Binder replacements against an HTH iclR-type domain-containing protein

The target is an HTH iclR-type domain-containing protein from Comamonas.

Target sequence: MSSVPNTTKAAEPVLQVLDALAHFAATGATNKDLAEACKTTAVVVSRATATLISYGWCRKSEESGRFYPTPKFMRLTFACMDDFQRAEKRLQDQRLSMTGH

Starting minibinder sequence: MSKEKLAKILAQLFRLAIKLVQKAVKKGDFGKYQQELRAEIIRIARENGVSPELAEILVKHFLKMFAIFIKIVKKLNDDDDDDDDDDDN

The two are predicted to dock like this:
Amino acid sequence: MSSVPNTTKAAEPVLQVLDALAHFAATGATNKDLAEACKTTAVVVSRATATLISYGWCRKSEESGRFYPTPKFMRLTFACMDDFQRAEKRLQDQRLSMTGH
Amino acid sequence: MSKEKLAKILAQLFRLAIKLVQKAVKKGDFGKYQQELRAEIIRIARENGVSPELAEILVKHFLKMFAIFIKIVKKLNDDDDDDDDDDDN
């Protein structure tokens, strides 16, 4: 076979659920929250979350039953935002120092 | 820029990265779509008033995410469809 396997359909909801979990990192998300955010069904979300849990990207709270991103995923999003904000402040400080003391 | 505006830009770039990963897997050309991701990040950053220096921060992180998303897609392929590439070889 010269073509790459066509698994994009199976992966798309998994990646979209992963993206949606970032919105619920503080509160956790129910299956319904994720289904609405991803514009998909509860069955698709259930399979996607189970897949993400098996690979260590998502966890389900024992207390609430809500789904949370793991630190593995959160590190991606926080690292980008944190790095951007630090660089932005550094550039602002450089601009201020160039105007003198 | 506000955290809210930055979060919106990051969400846009996240969806773009997912789309380009899907194309890369479908077409089998990861380098082409990685470079396309870089170009699109720079374009979107410029449209939102993000300096070139800050845009490179976005590029750095989203190229790493692109590679991670490729690994996720490959693992899902292996789990769902059996290891066709490995079994064929």
């Amino acid at each position: 076979m010269s073509s790459v396997p066509n698994t994009t359909k199976a992966a798309e909801p998994v990646l979209q659920v992963l993206d949606a979990l970032a919105h619920f990192a503080a509160t956790g998300a129910t299956n319904k929250d994720l289904a609405e955010a991803c514009k998909t069904t509860a069955v698709v979300v259930s399979r996607a979350t189970a897949t993400l849990i098996s690979y260590g990207w998502c966890r389900k709270s024992e207390e609430s039953g809500r789904f949370y991103p793991t630190p593995k995923f959160m590190r991606l999003t926080f690292a980008c935002m944190d790095d951007f904000q630090r660089a932005e402040k550094r550039l602002q400080d450089q601009r201020l120092s160039m105007t003198g003391h | 820029m506000s955290k809210e505006k930055l979060a919106k830009i990051l969400a846009q770039l996240f969806r773009l990265a997912i789309k380009l990963v899907q194309k890369a897997v479908k077409k089998g050309d990861f380098g082409k779509y990685q470079q396309e991701l870089r170009a699109e990040i720079i374009r979107i950053a410029r449209e939102n008033g993000v300096s070139p220096e800050l845009a490179e921060i976005l590029v750095k992180h989203f190229l790493k995410m692109f590679a991670i998303f490729i690994k996720i897609v490959k693992k899902l392929n292996d789990d769902d469809d059996d290891d066709d590439d490995d079994d064929d070889n």

All structures and binding effects described here are computed predictions, not measurements.

The first design gives the binder tryptophan in place of Leu54, tyrosine in place of His61 and methionine in place of Asp85. Leu54 lies against target Phe84, Ala87, Glu88 and Leu91, His61 hydrogen-bonds to target Asp83, and Asp85 has no steady partner. The modelled interaction gets much weaker. No reliable pose emerges, so crowding by the larger rings is only a guess. The starting sequence remains the working design.

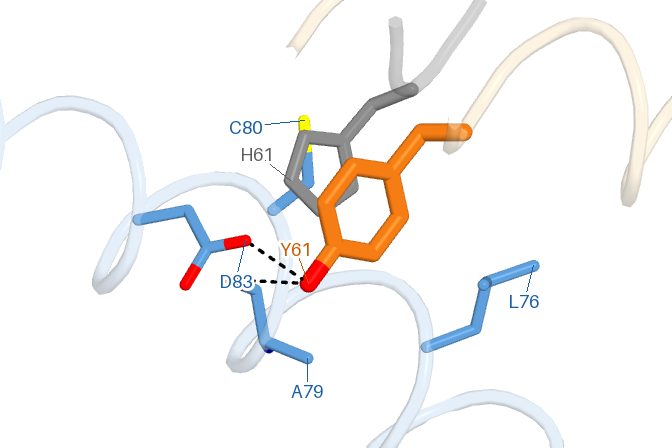
Tyrosine (new, orange) in place of His61 (old, gray), with target Ala79, Cys80 and Asp83 in blue. The close-ups each come from a single predicted structure, whose polar contacts are dashed; the text goes by what most predictions agree on, which may be fewer bonds.

Next come asparagine in place of Ile18, which rests on target Leu15, and histidine in place of Lys26, which grazes target Thr8. The pair is predicted to be harmless, but brings no gain and is not kept. Asn18 still meets target Leu15, suggesting that this spot tolerates a polar side chain.

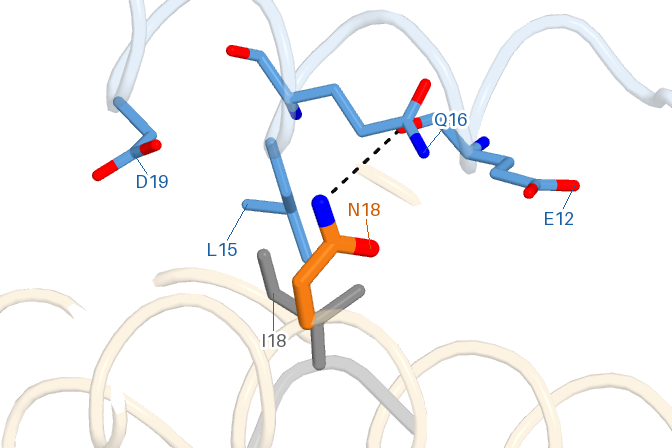
Asparagine in place of Ile18, with target Leu15, Gln16 and Asp19.

Another design has isoleucine in place of Phe14, alanine in place of His61 and aspartate in place of Asn77. Phe14 touches target Asp19 and Phe73, His61 target Ala79, Cys80 and Asp83, and Asn77 target Thr7. These replacements are predicted to be very harmful. The binder cannot be placed confidently, though removing both rings plausibly costs packing.

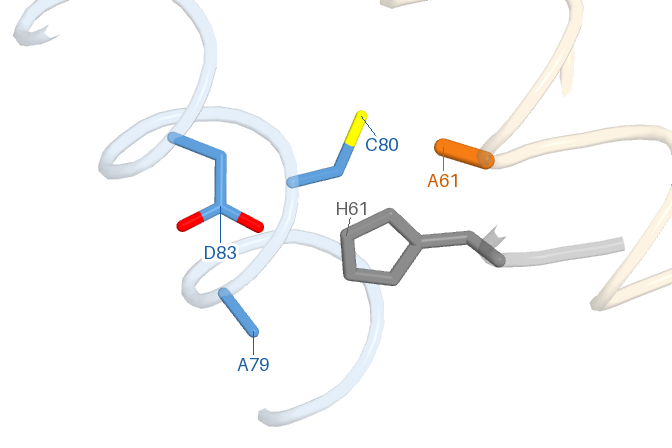
Alanine in place of His61, with target Ala79, Cys80 and Asp83.

Leucine in place of Arg15, which forms a salt bridge with target Asp19, comes with isoleucine in place of Val25, which brushes target Thr8. The modelled interaction gets weaker. Neither new residue holds a steady contact, and the lost charge pair is the likely cause.

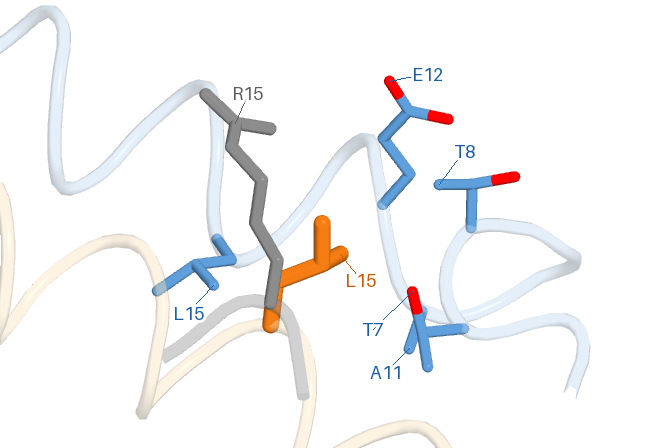
Leucine in place of Arg15, with the old binder overlaid on the new pose and target Thr8, Glu12 and Leu15 shown.

Now take aspartate in place of Leu6, isoleucine in place of Leu10 and methionine in place of Phe69. Both leucines touch target Met81, Leu6 also meets target Phe84, and Phe69 sits on target Leu15. The result is a weaker modelled interaction. The pose is uncertain, but a charge facing that greasy patch is a reasonable suspect.

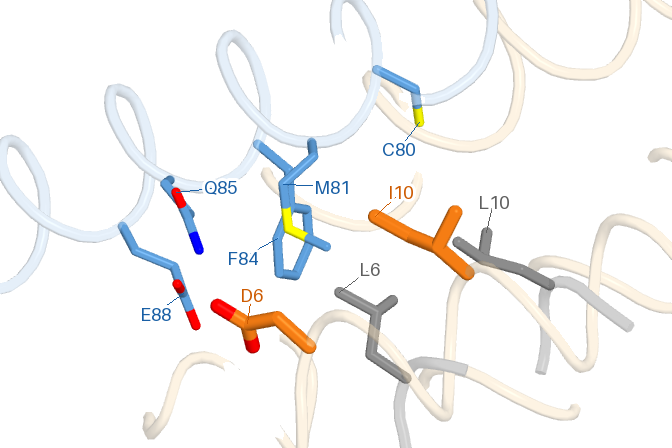
Aspartate in place of Leu6 and isoleucine in place of Leu10, with target Met81 and Phe84.

Valine in place of Ile18, the neighbor of target Leu15, is paired with asparagine in place of Asp85, which has no steady contact. The prediction is essentially unchanged, and neither is kept. Val18 still reaches target Leu15, so the extra carbon of isoleucine seems dispensable.

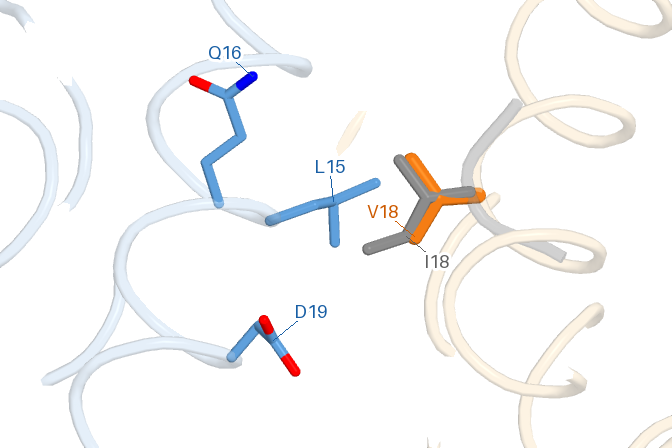
Valine in place of Ile18, with target Leu15, Gln16 and Asp19.

The next design has valine in place of Leu10, which contacts target Met81, and asparagine in place of Asp81, which lacks a steady partner. The modelled interaction gets stronger, and both enter the working design. Val10 meets target Thr77 and binder Ala7 picks up target Met81, while binder Lys3 leaves target Gln85. A shorter side chain may let the first helix settle closer.

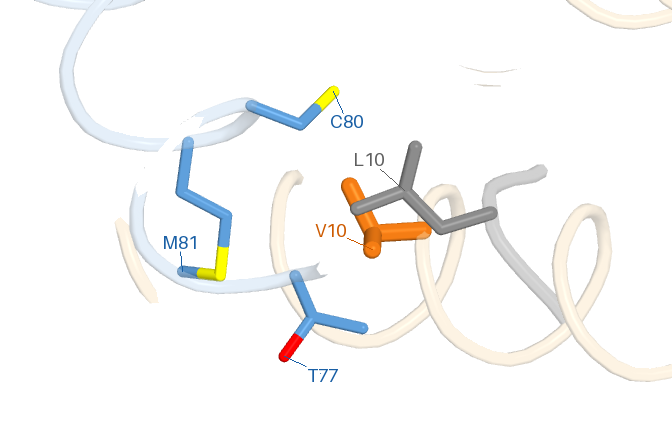
Valine in place of Leu10, with target Thr77, Cys80 and Met81.

Methionine in place of Leu6 and tyrosine in place of Leu54 both alter residues that touch target Phe84. Together they are predicted to be very harmful. There is no dependable pose, but as with tryptophan earlier, an aromatic ring may fit poorly at binder position 54.

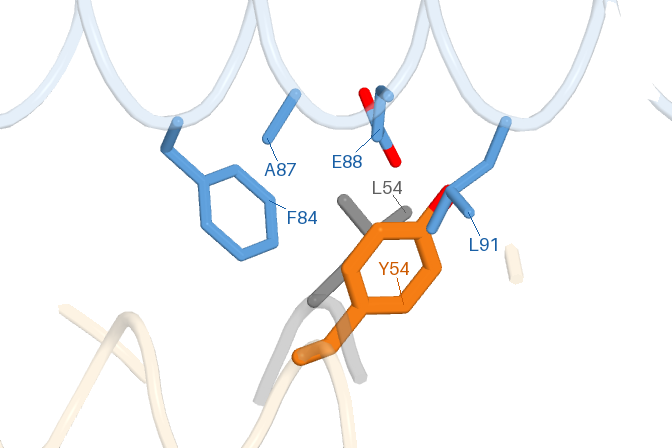
Tyrosine in place of Leu54, with target Phe84, Ala87, Glu88 and Leu91.

Isoleucine in place of Phe69, which contacts target Leu15, accompanies glutamate in place of binder Leu76, which contacts target Ala11, Val14 and Thr51. The modelled interaction weakens. Ile69 meets target Trp57, while Glu76 only skims target Val14, Arg47 and Thr51. A carboxylate probably suits this largely nonpolar patch poorly, even with arginine nearby.

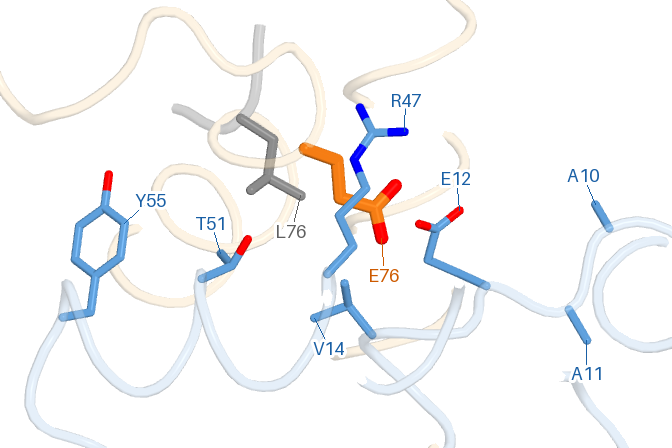
Glutamate in place of Leu76, with target Ala11, Val14, Arg47 and Thr51.

Then come alanine in place of Gln22, now touching target Leu15, and leucine in place of Ile72, touching target Trp57. The modelled interaction gets much stronger, and the working design takes both. Leu72 spans target Tyr55 and Trp57, binder Phe69 gains target Trp57 and Leu76, and Ala22 just grazes target Leu15. Leucine's shape may fit the aromatic pair better, though trimming Gln22 could also contribute.

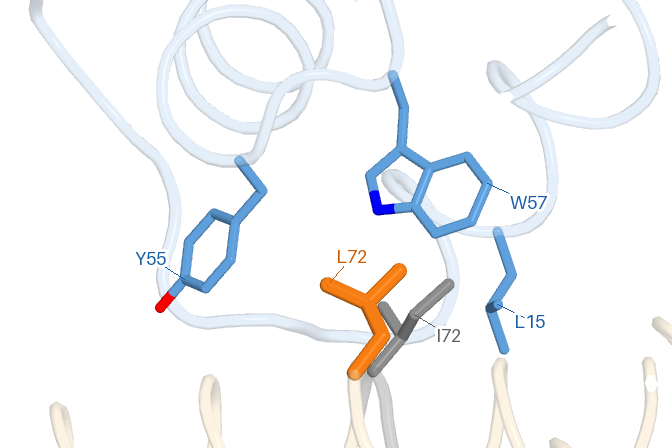
Leucine in place of Ile72, with target Leu15, Tyr55 and Trp57.

The following design has lysine in place of Leu6, isoleucine in place of Met65 and tyrosine in place of Phe69. Leu6 touches target Met81, Phe84 and Gln85, Met65 target Leu76 and Thr77, and Phe69 target Leu18, Trp57 and Leu76. The predicted harm is large. Lys6 forms a salt bridge with target Glu88 but leaves target Met81, Ile65 loses steady contact, and Tyr69 leaves target Trp57 and Leu76. The charge pair apparently cannot repay the lost hydrophobic packing.

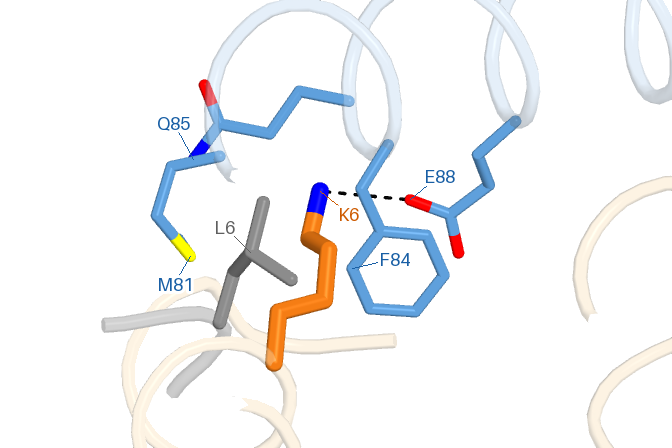
Lysine in place of Leu6, with target Met81, Phe84 and Glu88.

Threonine in place of Leu54, which spans target Phe84, Ala87, Glu88 and Leu91, comes with leucine in place of Asn77, which brushes target Lys9. A much weaker modelled interaction follows. Leu77 reaches target Thr7, but Thr54 keeps only target Phe84, suggesting that it is too short to cover this stretch of helix.

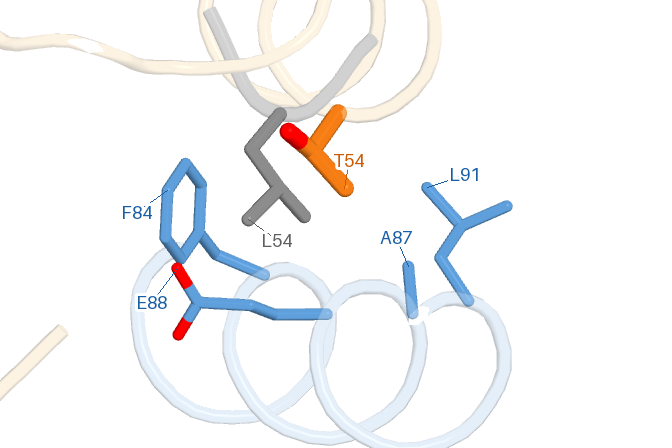
Threonine in place of Leu54, with target Phe84, Ala87, Glu88 and Leu91.

Consider leucine in place of Ile9, arginine in place of Lys26 and isoleucine in place of binder Leu76. Only Leu76 has steady contacts, with target Ala11, Val14 and Tyr55. The set is predicted to be helpful and joins the working design. Arg26 forms a salt bridge with target Glu12, Ile76 adds target Thr51, and Leu9 stays unengaged. Either the charge pair or the fuller packing could explain the gain.

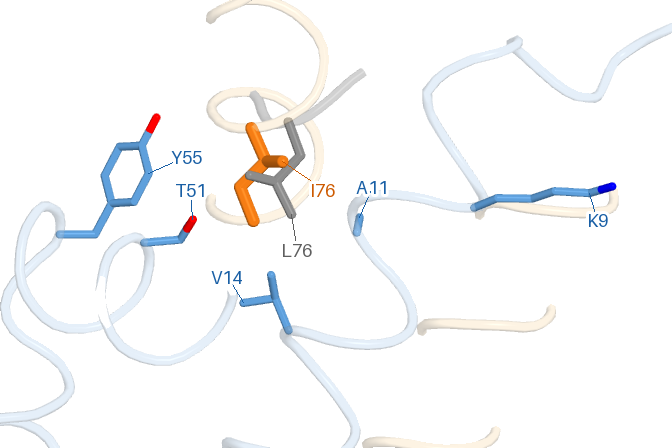
Isoleucine in place of Leu76, with target Ala11, Val14, Thr51 and Tyr55.

The binder's third helix next receives valine in place of Ile57, asparagine in place of His61 and lysine in place of Ile68. Ile57 touches target Asp83, Phe84 and Ala87, His61 target Ala79, Cys80 and Asp83, and Ile68 target Trp57. The modelled interaction gets far weaker. Asn61 preserves the hydrogen bond to target Asp83, but Val57 loses target Phe84 and Ala87, and Lys68 trades target Trp57 for target Leu76. That bond seems insufficient without the surrounding packing.

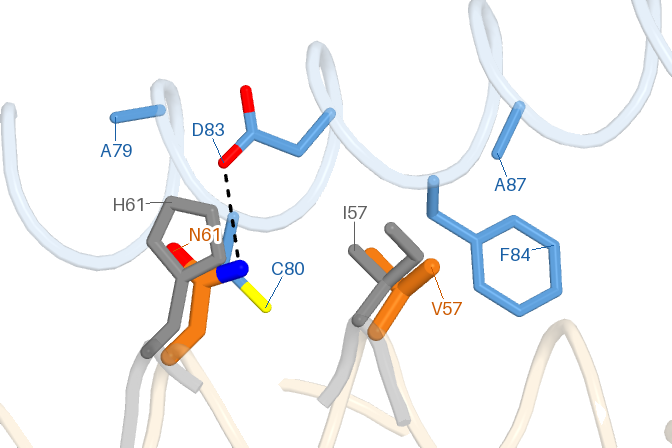
Asparagine in place of His61 and valine in place of Ile57, with target Cys80, Asp83 and Phe84.

Another design combines arginine in place of Phe14, threonine in place of Val50 and tryptophan in place of Phe62. Phe14 lies against target Leu18, Asp19 and Phe73, Val50 against target Phe84, and Phe62 against target Cys80. This is predicted to be very harmful. Arg14 retains only target Phe73, Trp62 hardly reaches target Cys80, and binder Arg26 loses its salt bridge. Swapping a nonpolar ring for a charge is probably part of the cost.

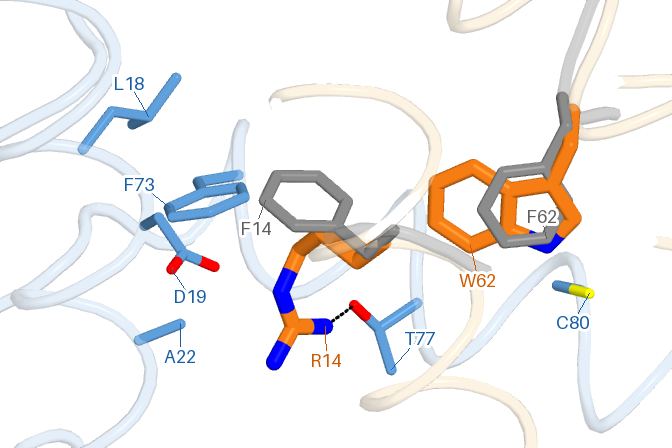
Arginine in place of Phe14 and tryptophan in place of Phe62, with target Leu18, Asp19, Phe73 and Cys80.

Next are methionine in place of binder Ala11, alanine in place of Val73 and alanine in place of Asp80. Binder Ala11 has no steady partner, Val73 touches target Ala11 and Leu15, and Asp80 grazes target Thr7. The modelled interaction strengthens, so all three enter the working design. Met11 reaches target Ala22 and His23, and binder Asn77 hydrogen-bonds to the backbone of target Ala10. Methionine likely covers unused surface, while the lightly touching alanines may let the third helix adjust.

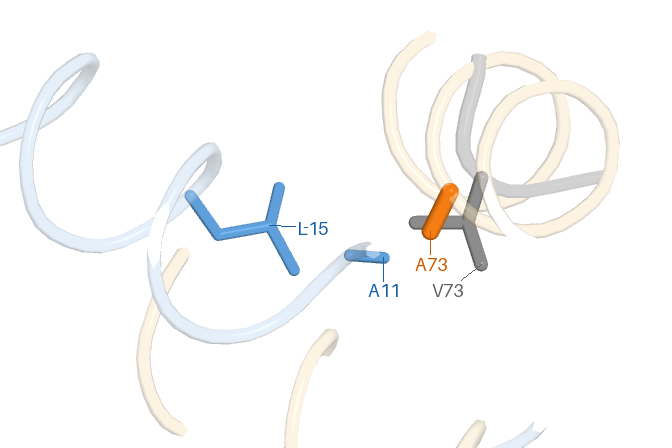
Alanine in place of Val73, with target Ala11 and Leu15.

Isoleucine in place of Phe14, which touches target Leu18, Asp19, Ala22 and Phe73, is paired with tyrosine in place of Arg15, the salt-bridge partner of target Asp19. The pair is predicted to be harmful. Ile14 contacts target Phe73 and Thr77, and Tyr15 lies against target Asp19 and His23. This packing probably cannot make up for the lost phenyl ring and charge pair.

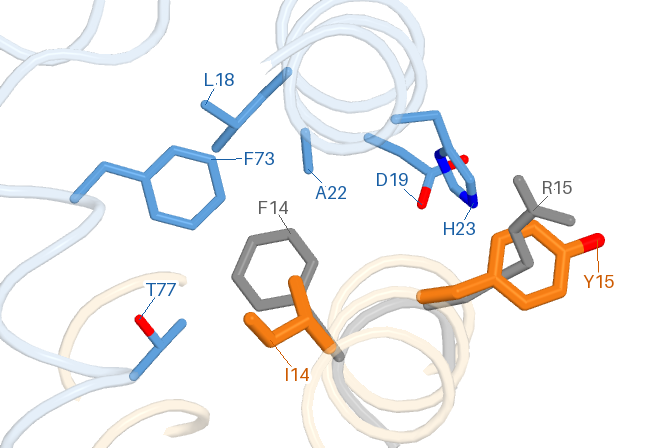
Isoleucine in place of Phe14 and tyrosine in place of Arg15, with target Asp19, His23 and Phe73.

A further design has methionine in place of Ile57, phenylalanine in place of His61 and histidine in place of Ile76. Ile57 and His61 both meet target Asp83 and its neighbors, while Ile76 touches target Ala10, Ala11, Val14, Thr51 and Tyr55. The modelled interaction gets much weaker. Met57 loses target Ala87, and Phe61 keeps only target Cys80. His76 hydrogen-bonds to target Thr51 and the backbone of target Ala10, but leaves target Ala11 and Tyr55. The new bonds apparently do not offset the lost packing and the missing bond to target Asp83.

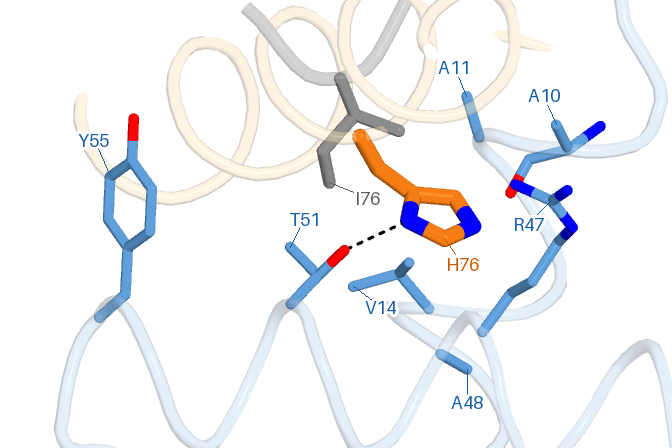
Histidine in place of Ile76, with target Ala10, Val14, Thr51 and Tyr55.

The best design overall carries Leu9, Val10, Met11, Ala22, Arg26, Leu72, Ala73, Ile76, Ala80 and Asn81. Its modelled interaction is much stronger than that of the start, and its interface is confidently predicted.

Final sequence: MSKEKLAKLVMQLFRLAIKLVAKAVRKGDFGKYQQELRAEIIRIARENGVSPELAEILVKHFLKMFAIFIKLAKKINDDANDDDDDDDN

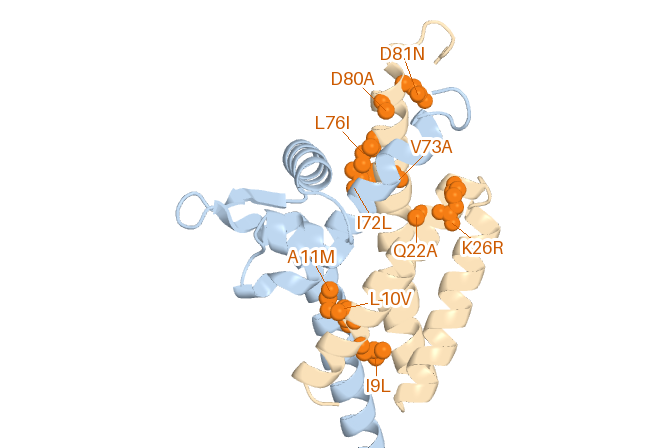
The final complex, with the target pale blue, the binder pale orange and side chains that differ from the start as orange spheres.

Because the replacements come in groups, preferences at single positions are inferences. The predictions favor a broad hydrophobic face on the binder's first and third helices. That means medium aliphatic side chains at Leu6, Leu54 and Ile57 around target Phe84, a compact Val10 by target Thr77 and Met81, and a long Met11 reaching target His23. They also favor the rings of Phe14 and Phe69 against target Leu18, Leu72 across target Tyr55 and Trp57, and Ile76 by target Val14 and Thr51, with small residues at binder positions 22 and 73.

The target's acids are best matched by polar partners: binder Arg15 for target Asp19, Arg26 for target Glu12, and His61, which both packs and hydrogen-bonds, for target Asp83. Binder position 18 looks tolerant. The predictions argue against aromatic or short polar residues at binder position 54, charges at 6, 14, 68 or 76, replacing His61, and giving up hydrophobic packing to gain a polar contact.